Our target is a DUF3888 domain-containing protein from Paenibacillus: MKKLVKYSLPIAFLVLASVTQALPTHAEPKENTVYKTTYATTENIFLDTIHPELNKFVLNKYGSLVPWADSNIVEIKRLVSPTKFTYQVKIIFKVFGEGGKDWGIDQITLNYDSHYHNKELKDPSLKPEIELVEYQHVIPIPK

We start from this 78-residue minibinder: SFSELVERFVETSDEDDAREILRRAARDPDPDRYLEALAQSNPEFFRKFIERLLATLPDEYGRDARALIRRLGFSIAQ

Here is the predicted structure of the unmutated complex.
Amino acid sequence: MKKLVKYSLPIAFLVLASVTQALPTHAEPKENTVYKTTYATTENIFLDTIHPELNKFVLNKYGSLVPWADSNIVEIKRLVSPTKFTYQVKIIFKVFGEGGKDWGIDQITLNYDSHYHNKELKDPSLKPEIELVEYQHVIPIPK
Amino acid sequence: SFSELVERFVETSDEDDAREILRRAARDPDPDRYLEALAQSNPEFFRKFIERLLATLPDEYGRDARALIRRLGFSIAQ
Repeated sequence: MKKLVKYSLPIAFLVLASVTQALPTHAEPKENTVYKTTYATTENIFLDTIHPELNKFVLNKYGSLVPWADSNIVEIKRLVSPTKFTYQVKIIFKVFGEGGKDWGIDQITLNYDSHYHNKELKDPSLKPEIELVEYQHVIPIPK
Repeated sequence: SFSELVERFVETSDEDDAREILRRAARDPDPDRYLEALAQSNPEFFRKFIERLLATLPDEYGRDARALIRRLGFSIAQ
């Protein structure tokens, strides 16, 4: 489906805000707006790109809204066949309990297939495929 | 609970819930952690929360709402 459209707005908004602050132009109105810039990484961009799938995995695991944050990639393996590559990615993050009082640590293992290396596909616009491999409570949220 | 309070407020825009959210966030750090994580994990839900918070509160509470938003890393236009 068109998941890239669903979450590209939040990513584009964040990138636009950063670029706007880094490249102020002489045409801007006289407003007292101050923008902040922060450092970011390719990991941040990738995690933002797959964010809707990550959030779906978290929601499905808990059955309700559970805020989560501070995601990091802790492992990437390339799974290789004669015709394509698939990346297996492990992501660790904090999950927050009732009212933010307590938190735990969860880990998602997923397969990411960009289709870039699949010589049998004819459609270059085919969206990446993301498959959940494992969802683990590394440190469960305290009761 | 705070989670239920936030979810109900987003659904109903109830002014009493908005005031209670501000009151709890002023007293304890846990609400800020919850809301910061929510902004990361569920940005569209969080955006809706902020929009309704600013639209629902009377002008007399506008300072407290803007203070909360500033603490969460969203700048008020200067």

Let's look at the site. The binder's third helix lies across target residues L65 to D70, reaching H51, F96 and the glycine-rich loop from G97 to K101. The binder's N-terminus hydrogen-bonds to E98 in that loop. Every structure and outcome here is a computed prediction, and none comes from an experiment.

## Round 1: N42→K

Binder N42 sits in the loop after helix 3, just grazing target N55 and L65. Now, when it comes to N42→K, predicted binding gets far worse. No reliable pose emerges, so we can only infer that a long, charged side chain suits this spot poorly.

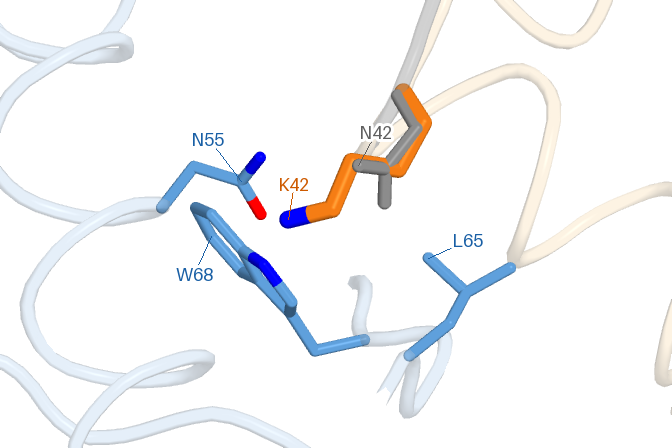
N42→K overlaid on the earlier pose, with the old side chain gray, the new one orange, and target N55, L65 and W68 blue. Throughout, dashed lines are the polar contacts of just the one model drawn; a bond that most other predictions lack is treated as absent in the text.

## Round 2: N42→H

The same lightly engaged asparagine becomes histidine. In silico, N42→H should raise affinity, and we carry it forward. H42 rests against target N55 and L65, where a compact, mostly neutral ring probably fits better than lysine. The pose also shifts: binder S41 gains a backbone hydrogen bond to target N55, while binder I50 and F74 meet target V34.

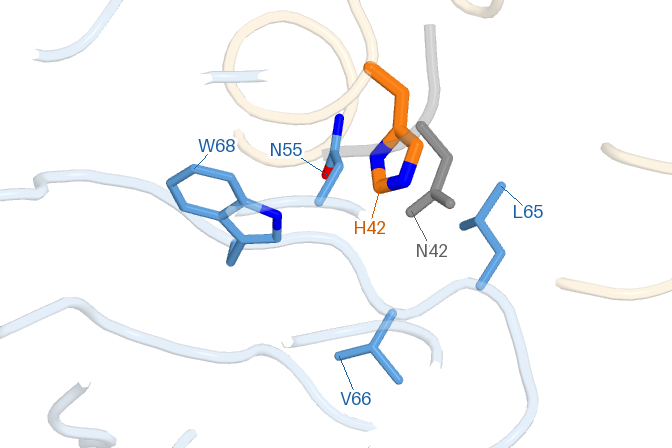
N42→H with target N55, L65, V66 and W68.

## Round 3: S41→Y

S41, in binder helix 3, nestles against target P67 and W68. It hydrogen-bonds to the W68 backbone and, through its own backbone, to H51 and N55. The status of S41→Y: predicted affinity is greatly diminished versus the best design so far. The binder cannot be placed with confidence, likely because tyrosine overfills a space that suits serine.

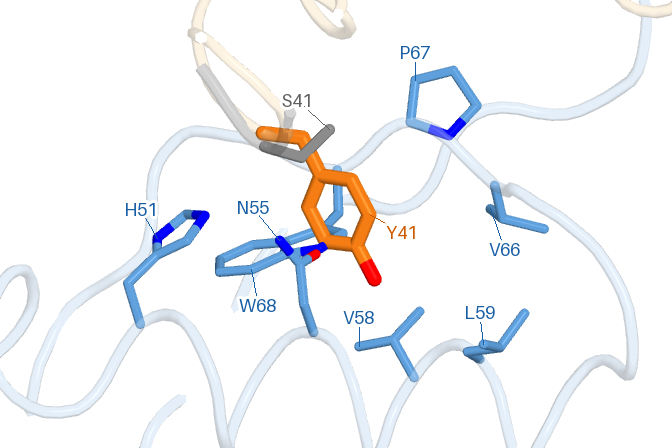
S41→Y overlaid on the earlier pose, with target residues including H51, N55, P67 and W68.

## Round 4: I76→L

Over on the binder's strand, I76 leans on target N32. For I76→L, the model expects binding to fall. Leucine finds no lasting contact and the pose moves, separating binder I50 from target V34, and binder F74 from V34 and Y35. Isoleucine's beta branching favors strands and may help hold this segment in place.

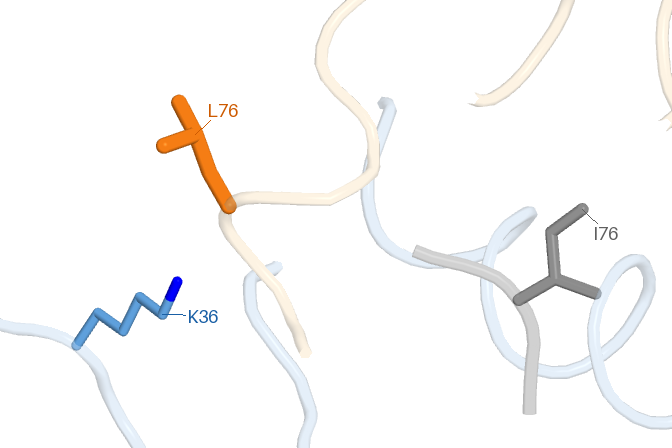
I76→L with target K36, the old binder overlaid on the new pose.

## Round 5: I21→V and P31→L

Binder I21, in helix 2, has no regular contact with the target, and P31, in helix 3, only brushes target G99. When it comes to this pair, predicted binding gets worse. L31 settles against G99, but the pose shifts and binder F2 loses that same glycine. Either substitution could be responsible.

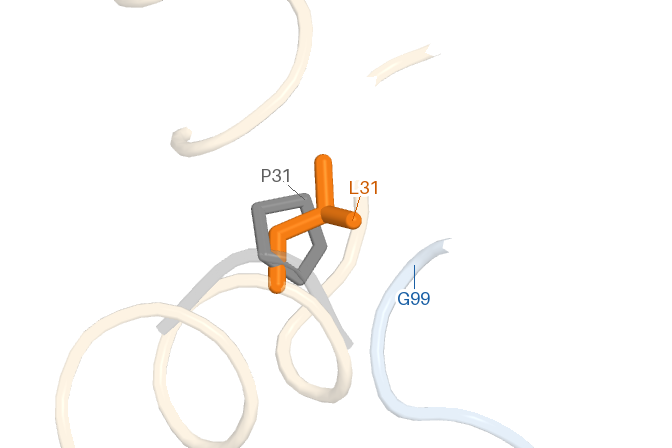
P31→L with target G99, the old binder overlaid on the new pose.

## Round 6: F74→Y and S75→T

Binder F74, in a loop, lies against target V34, Y35 and K36. S75, on the strand, touches Y35 and pairs with it backbone to backbone. In silico, F74→Y with S75→T should raise affinity, so both join H42 in the best design so far.

The contacts are unchanged and don't explain the gain. Threonine's preference for strands might help, as might tyrosine's added hydroxyl, but we can't separate the two.

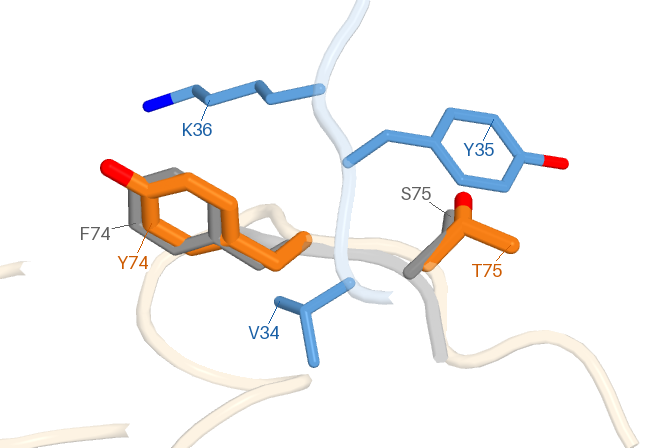
F74→Y and S75→T with target V34, Y35 and K36.

## Round 7: E7→Q and A77→R

E7, in binder helix 1, skims target L65, while A77, on the strand, shares a backbone hydrogen bond with target T33. The status of this pair: predicted affinity is roughly retained, and we keep neither substitution. Q7 still skims L65. R77 preserves the backbone bond and adds contact with target Y35, so the backbone pairing may matter more than the side chain.

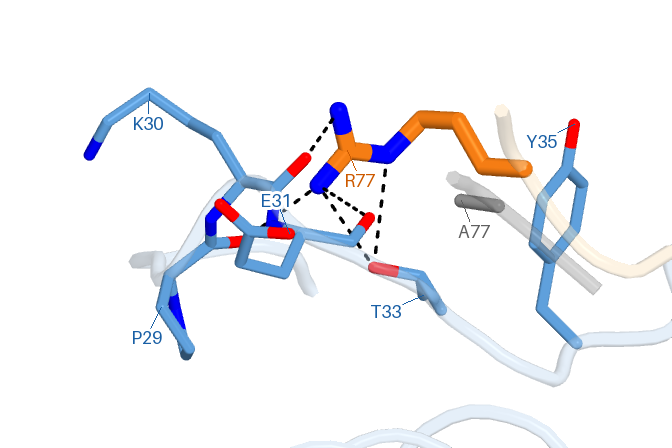
A77→R with target residues including T33 and Y35, the old binder overlaid on the new pose.

## Round 8: S3→Y and A37→Y

S3, in binder helix 1, hydrogen-bonds to target E98 through both backbone and side chain. A37, in helix 3, tucks against target P67 and F96. For these tyrosines, the model expects binding to fall sharply. There is no dependable pose to inspect. Crowding is plausible at either position, since each trades a small side chain for a large ring.

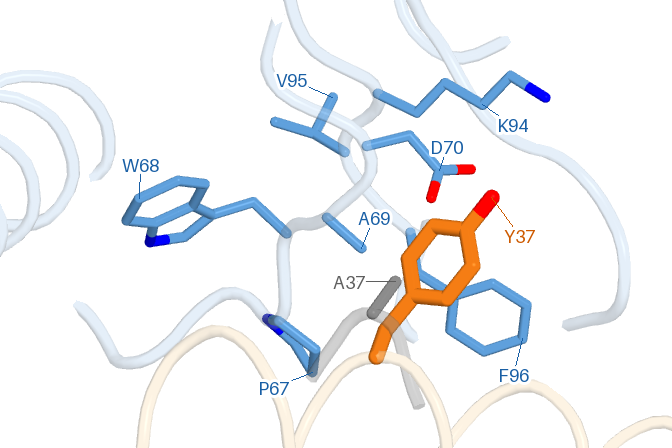
A37→Y with target residues including P67, W68 and F96.

## Round 9: R33→Y

R33, in binder helix 3, hydrogen-bonds to the backbone of target G100. Now, with R33→Y, predicted binding stays about where it was, and arginine remains. Tyrosine gives up the bond and only grazes target F96 and G100, suggesting that the bond contributes little.

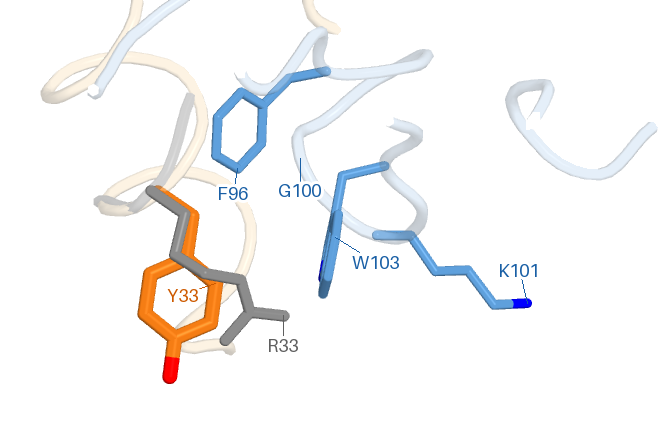
R33→Y with target F96, G100, K101 and W103.

## Round 10: L54→K

L54, in binder helix 4, rests on target N32. In silico, L54→K should lower affinity a great deal. Lysine makes no stable contact, and the pose shifts. Binder F45 picks up target L65, but binder F2 and S3 lose their backbone bonds to target E98, and binder Q40 loses a bond to target D70. A charge here may disturb the hydrophobic packing that positions the helices.

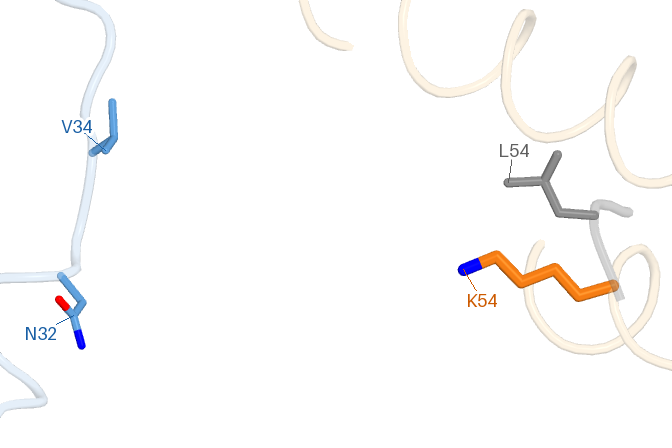
L54→K with target N32 and V34.

## Round 11: R33→H

We return to binder R33 and its bond to the target's G100 backbone. The status of R33→H: modelled affinity is essentially retained, and we stay with arginine. Like tyrosine, histidine makes only glancing contact with target F96 and G100, which again suggests the bond is dispensable.

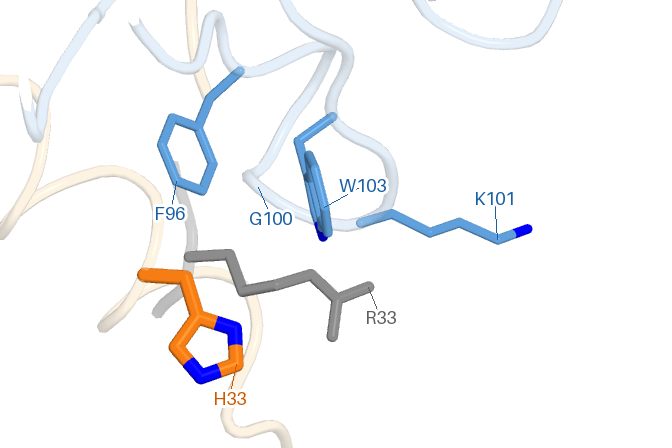
R33→H with target F96, G100, K101 and W103.

## Round 12: S1→Q and Q40→D

The binder's terminal S1 touches and hydrogen-bonds to target E98. Q40, in helix 3, lies against target A69 and hydrogen-bonds to D70. For this pair, the model expects binding to hold about level, and neither is adopted. The packing survives, but those hydrogen bonds disappear, and D40 puts a negative charge near D70. Perhaps surrounding water softens these changes.

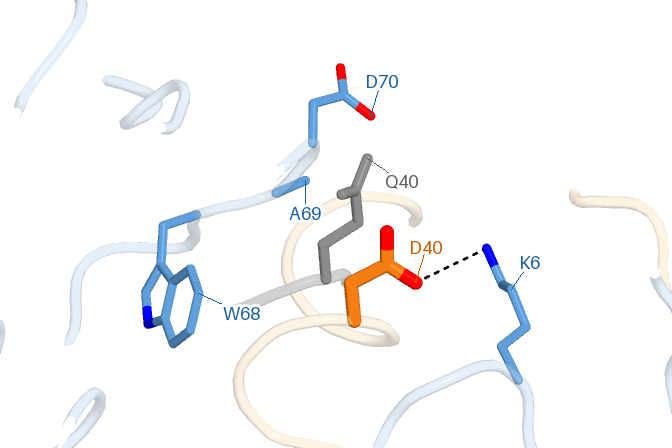
Q40→D with target K6, W68, A69 and D70.

## Round 13: Y34→W

Y34, in binder helix 3, covers target P67, G99 and G100. When it comes to Y34→W, predicted binding gets better, and tryptophan enters the best design so far. It keeps those contacts and reaches target L65 too. Proline and glycines offer surfaces a flat ring can lie against, and the broader indole probably buries more of this patch.

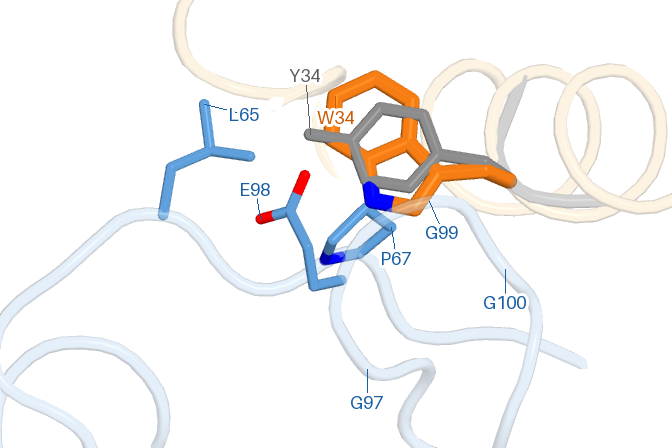
Y34→W with target residues including L65, P67, G99 and G100.

## Round 14: E11→A and A77→P

E11, in binder helix 1, has no consistent target partner, whereas A77 pairs with the backbone of target T33. In silico, these substitutions together should lower affinity.

A11 stays out of contact, and P77 loses the pairing. Binder S41, I50 and L72 lose contacts with target P67, V34 and K36, respectively, although binder E7 gains packing with target L65 and binder H42 a bond to target N55. Proline lacks a backbone amide hydrogen, making it the likelier culprit, but it isn't tested alone.

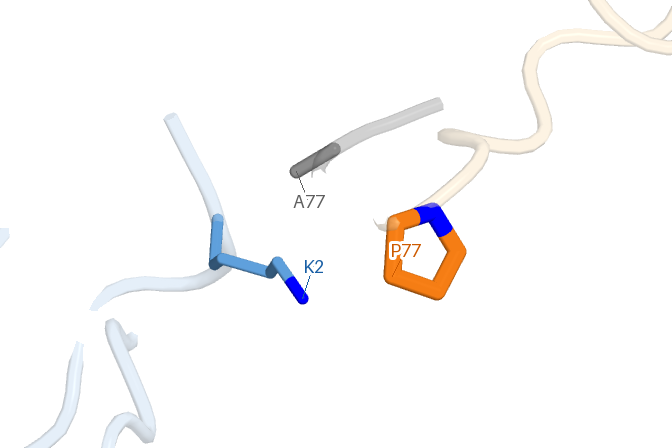
A77→P with target K2, the old binder overlaid on the new pose.

## Round 15: R52→K

R52, in binder helix 4, makes no sustained contact with the target. The status of R52→K: predicted affinity is about the same, so R52 stays. Lysine doesn't engage the target either, and conserving the charge presumably leaves the helix undisturbed.

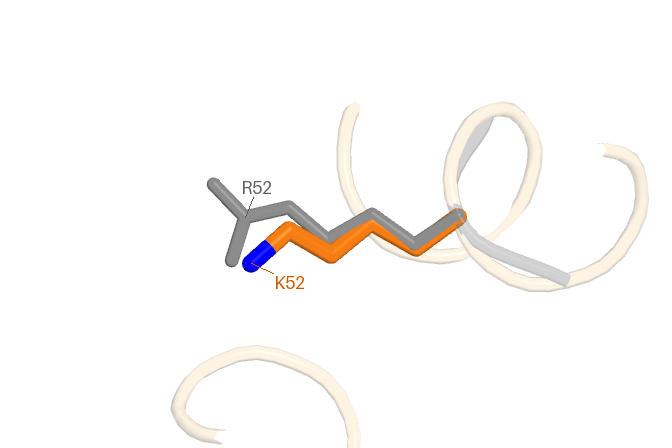
R52→K, the old binder overlaid on the new pose, with no target residue near enough to draw.

## Round 16: Q78→N

Q78, at the binder's C-terminus, hydrogen-bonds to target N32. For Q78→N, the model expects binding to hold roughly steady, and we keep glutamine. The shorter amide loses the bond and just brushes target E31 and N32. A bond at a potentially mobile chain end may be worth little.

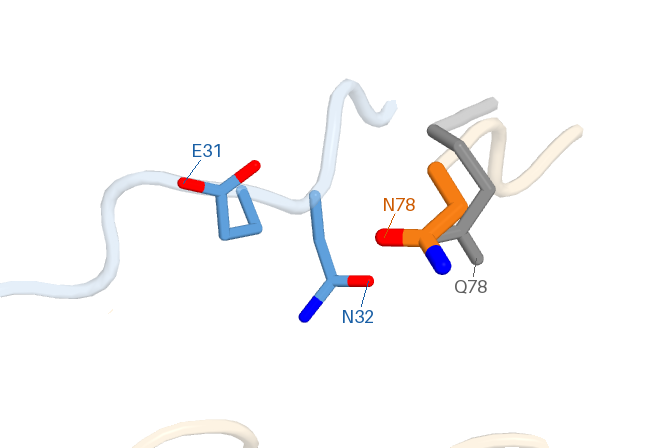
Q78→N with target E31 and N32.

## Round 17: E36→D and K48→E

Neither E36, in binder helix 3, nor K48, in helix 4, steadily touches the target. Now, with this pair, predicted binding gets much worse. The new residues also lack target contacts, yet binder S1 loses its packing against target E98, and F2 and S3 lose their backbone bonds to it. The effect looks indirect: aspartate is a poorer helix former, and the charge reversal could upset interactions within the binder.

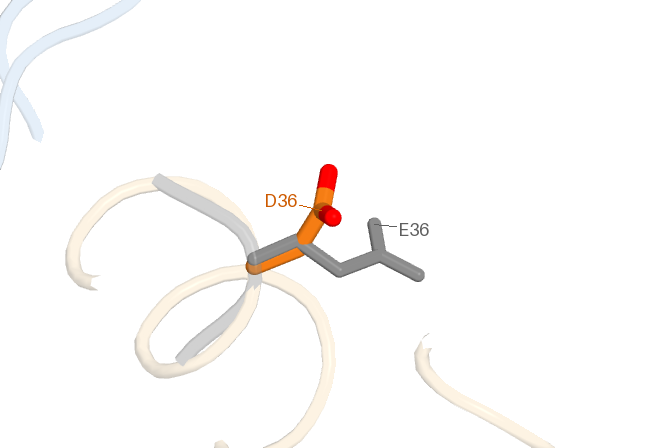
E36→D, the old binder overlaid on the new pose, with no target residue near enough to draw.

## Round 18: E7→Q and P31→L

Binder E7 and P31 lightly touch target L65 and G99, respectively. In silico, E7→Q with P31→L should not appreciably alter affinity, and neither goes forward. Both new residues fit more closely against their partners, and binder L54 gains contact with target N32. However, binder F2 loses target G99 and binder S3 loses a hydrogen bond to target E98, so gains and losses may cancel.

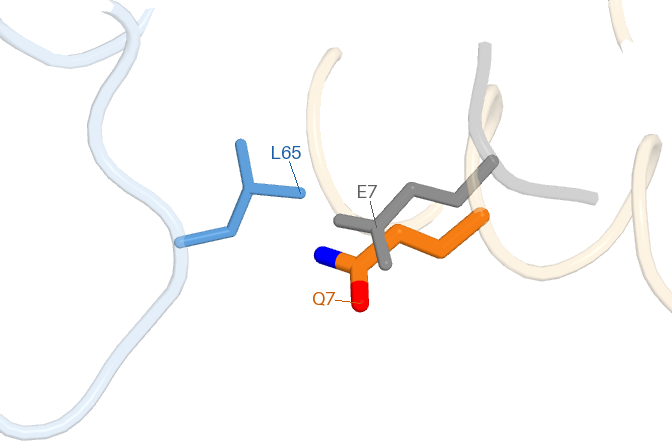
E7→Q with target L65.

## The design and its interface

The best design overall carries Y34→W, N42→H, F74→Y and S75→T: SFSELVERFVETSDEDDAREILRRAARDPDPDRWLEALAQSHPEFFRKFIERLLATLPDEYGRDARALIRRLGYTIAQ

It is predicted to bind far better than the starting design, and its interface is modelled with confidence.

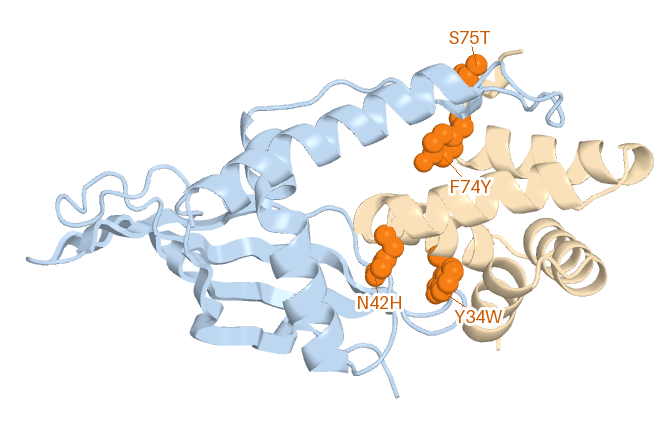
The final complex, with the target pale blue, the binder pale orange, and side chains that differ from the start as orange spheres.

So what does this target want? At the center, the predictions favor a broad aromatic at binder position 34, spanning target L65, P67, G99 and G100, with hydrophobic L38 alongside. They favor histidine over asparagine, and especially lysine, at 42, and a small hydrogen-bonding serine over tyrosine at 41. Keeping binder A37 and S3 small looks prudent, although they are only enlarged together.

Along target N32 to K36, the predictions favor a binder strand with its backbone free to pair. That means Y74 with T75, isoleucine over leucine at 76, and probably no proline at 77. Across the site, they favor keeping the backbone of binder F2 and S3 bonded to target E98. Side-chain hydrogen bonds from binder positions 1, 33, 40 and 78 appear more negotiable.

Finally, the predictions favor care with the supporting helices. Avoid lysine at binder position 54, and avoid combining D36 with E48, even though neither of those two steadily touches the target.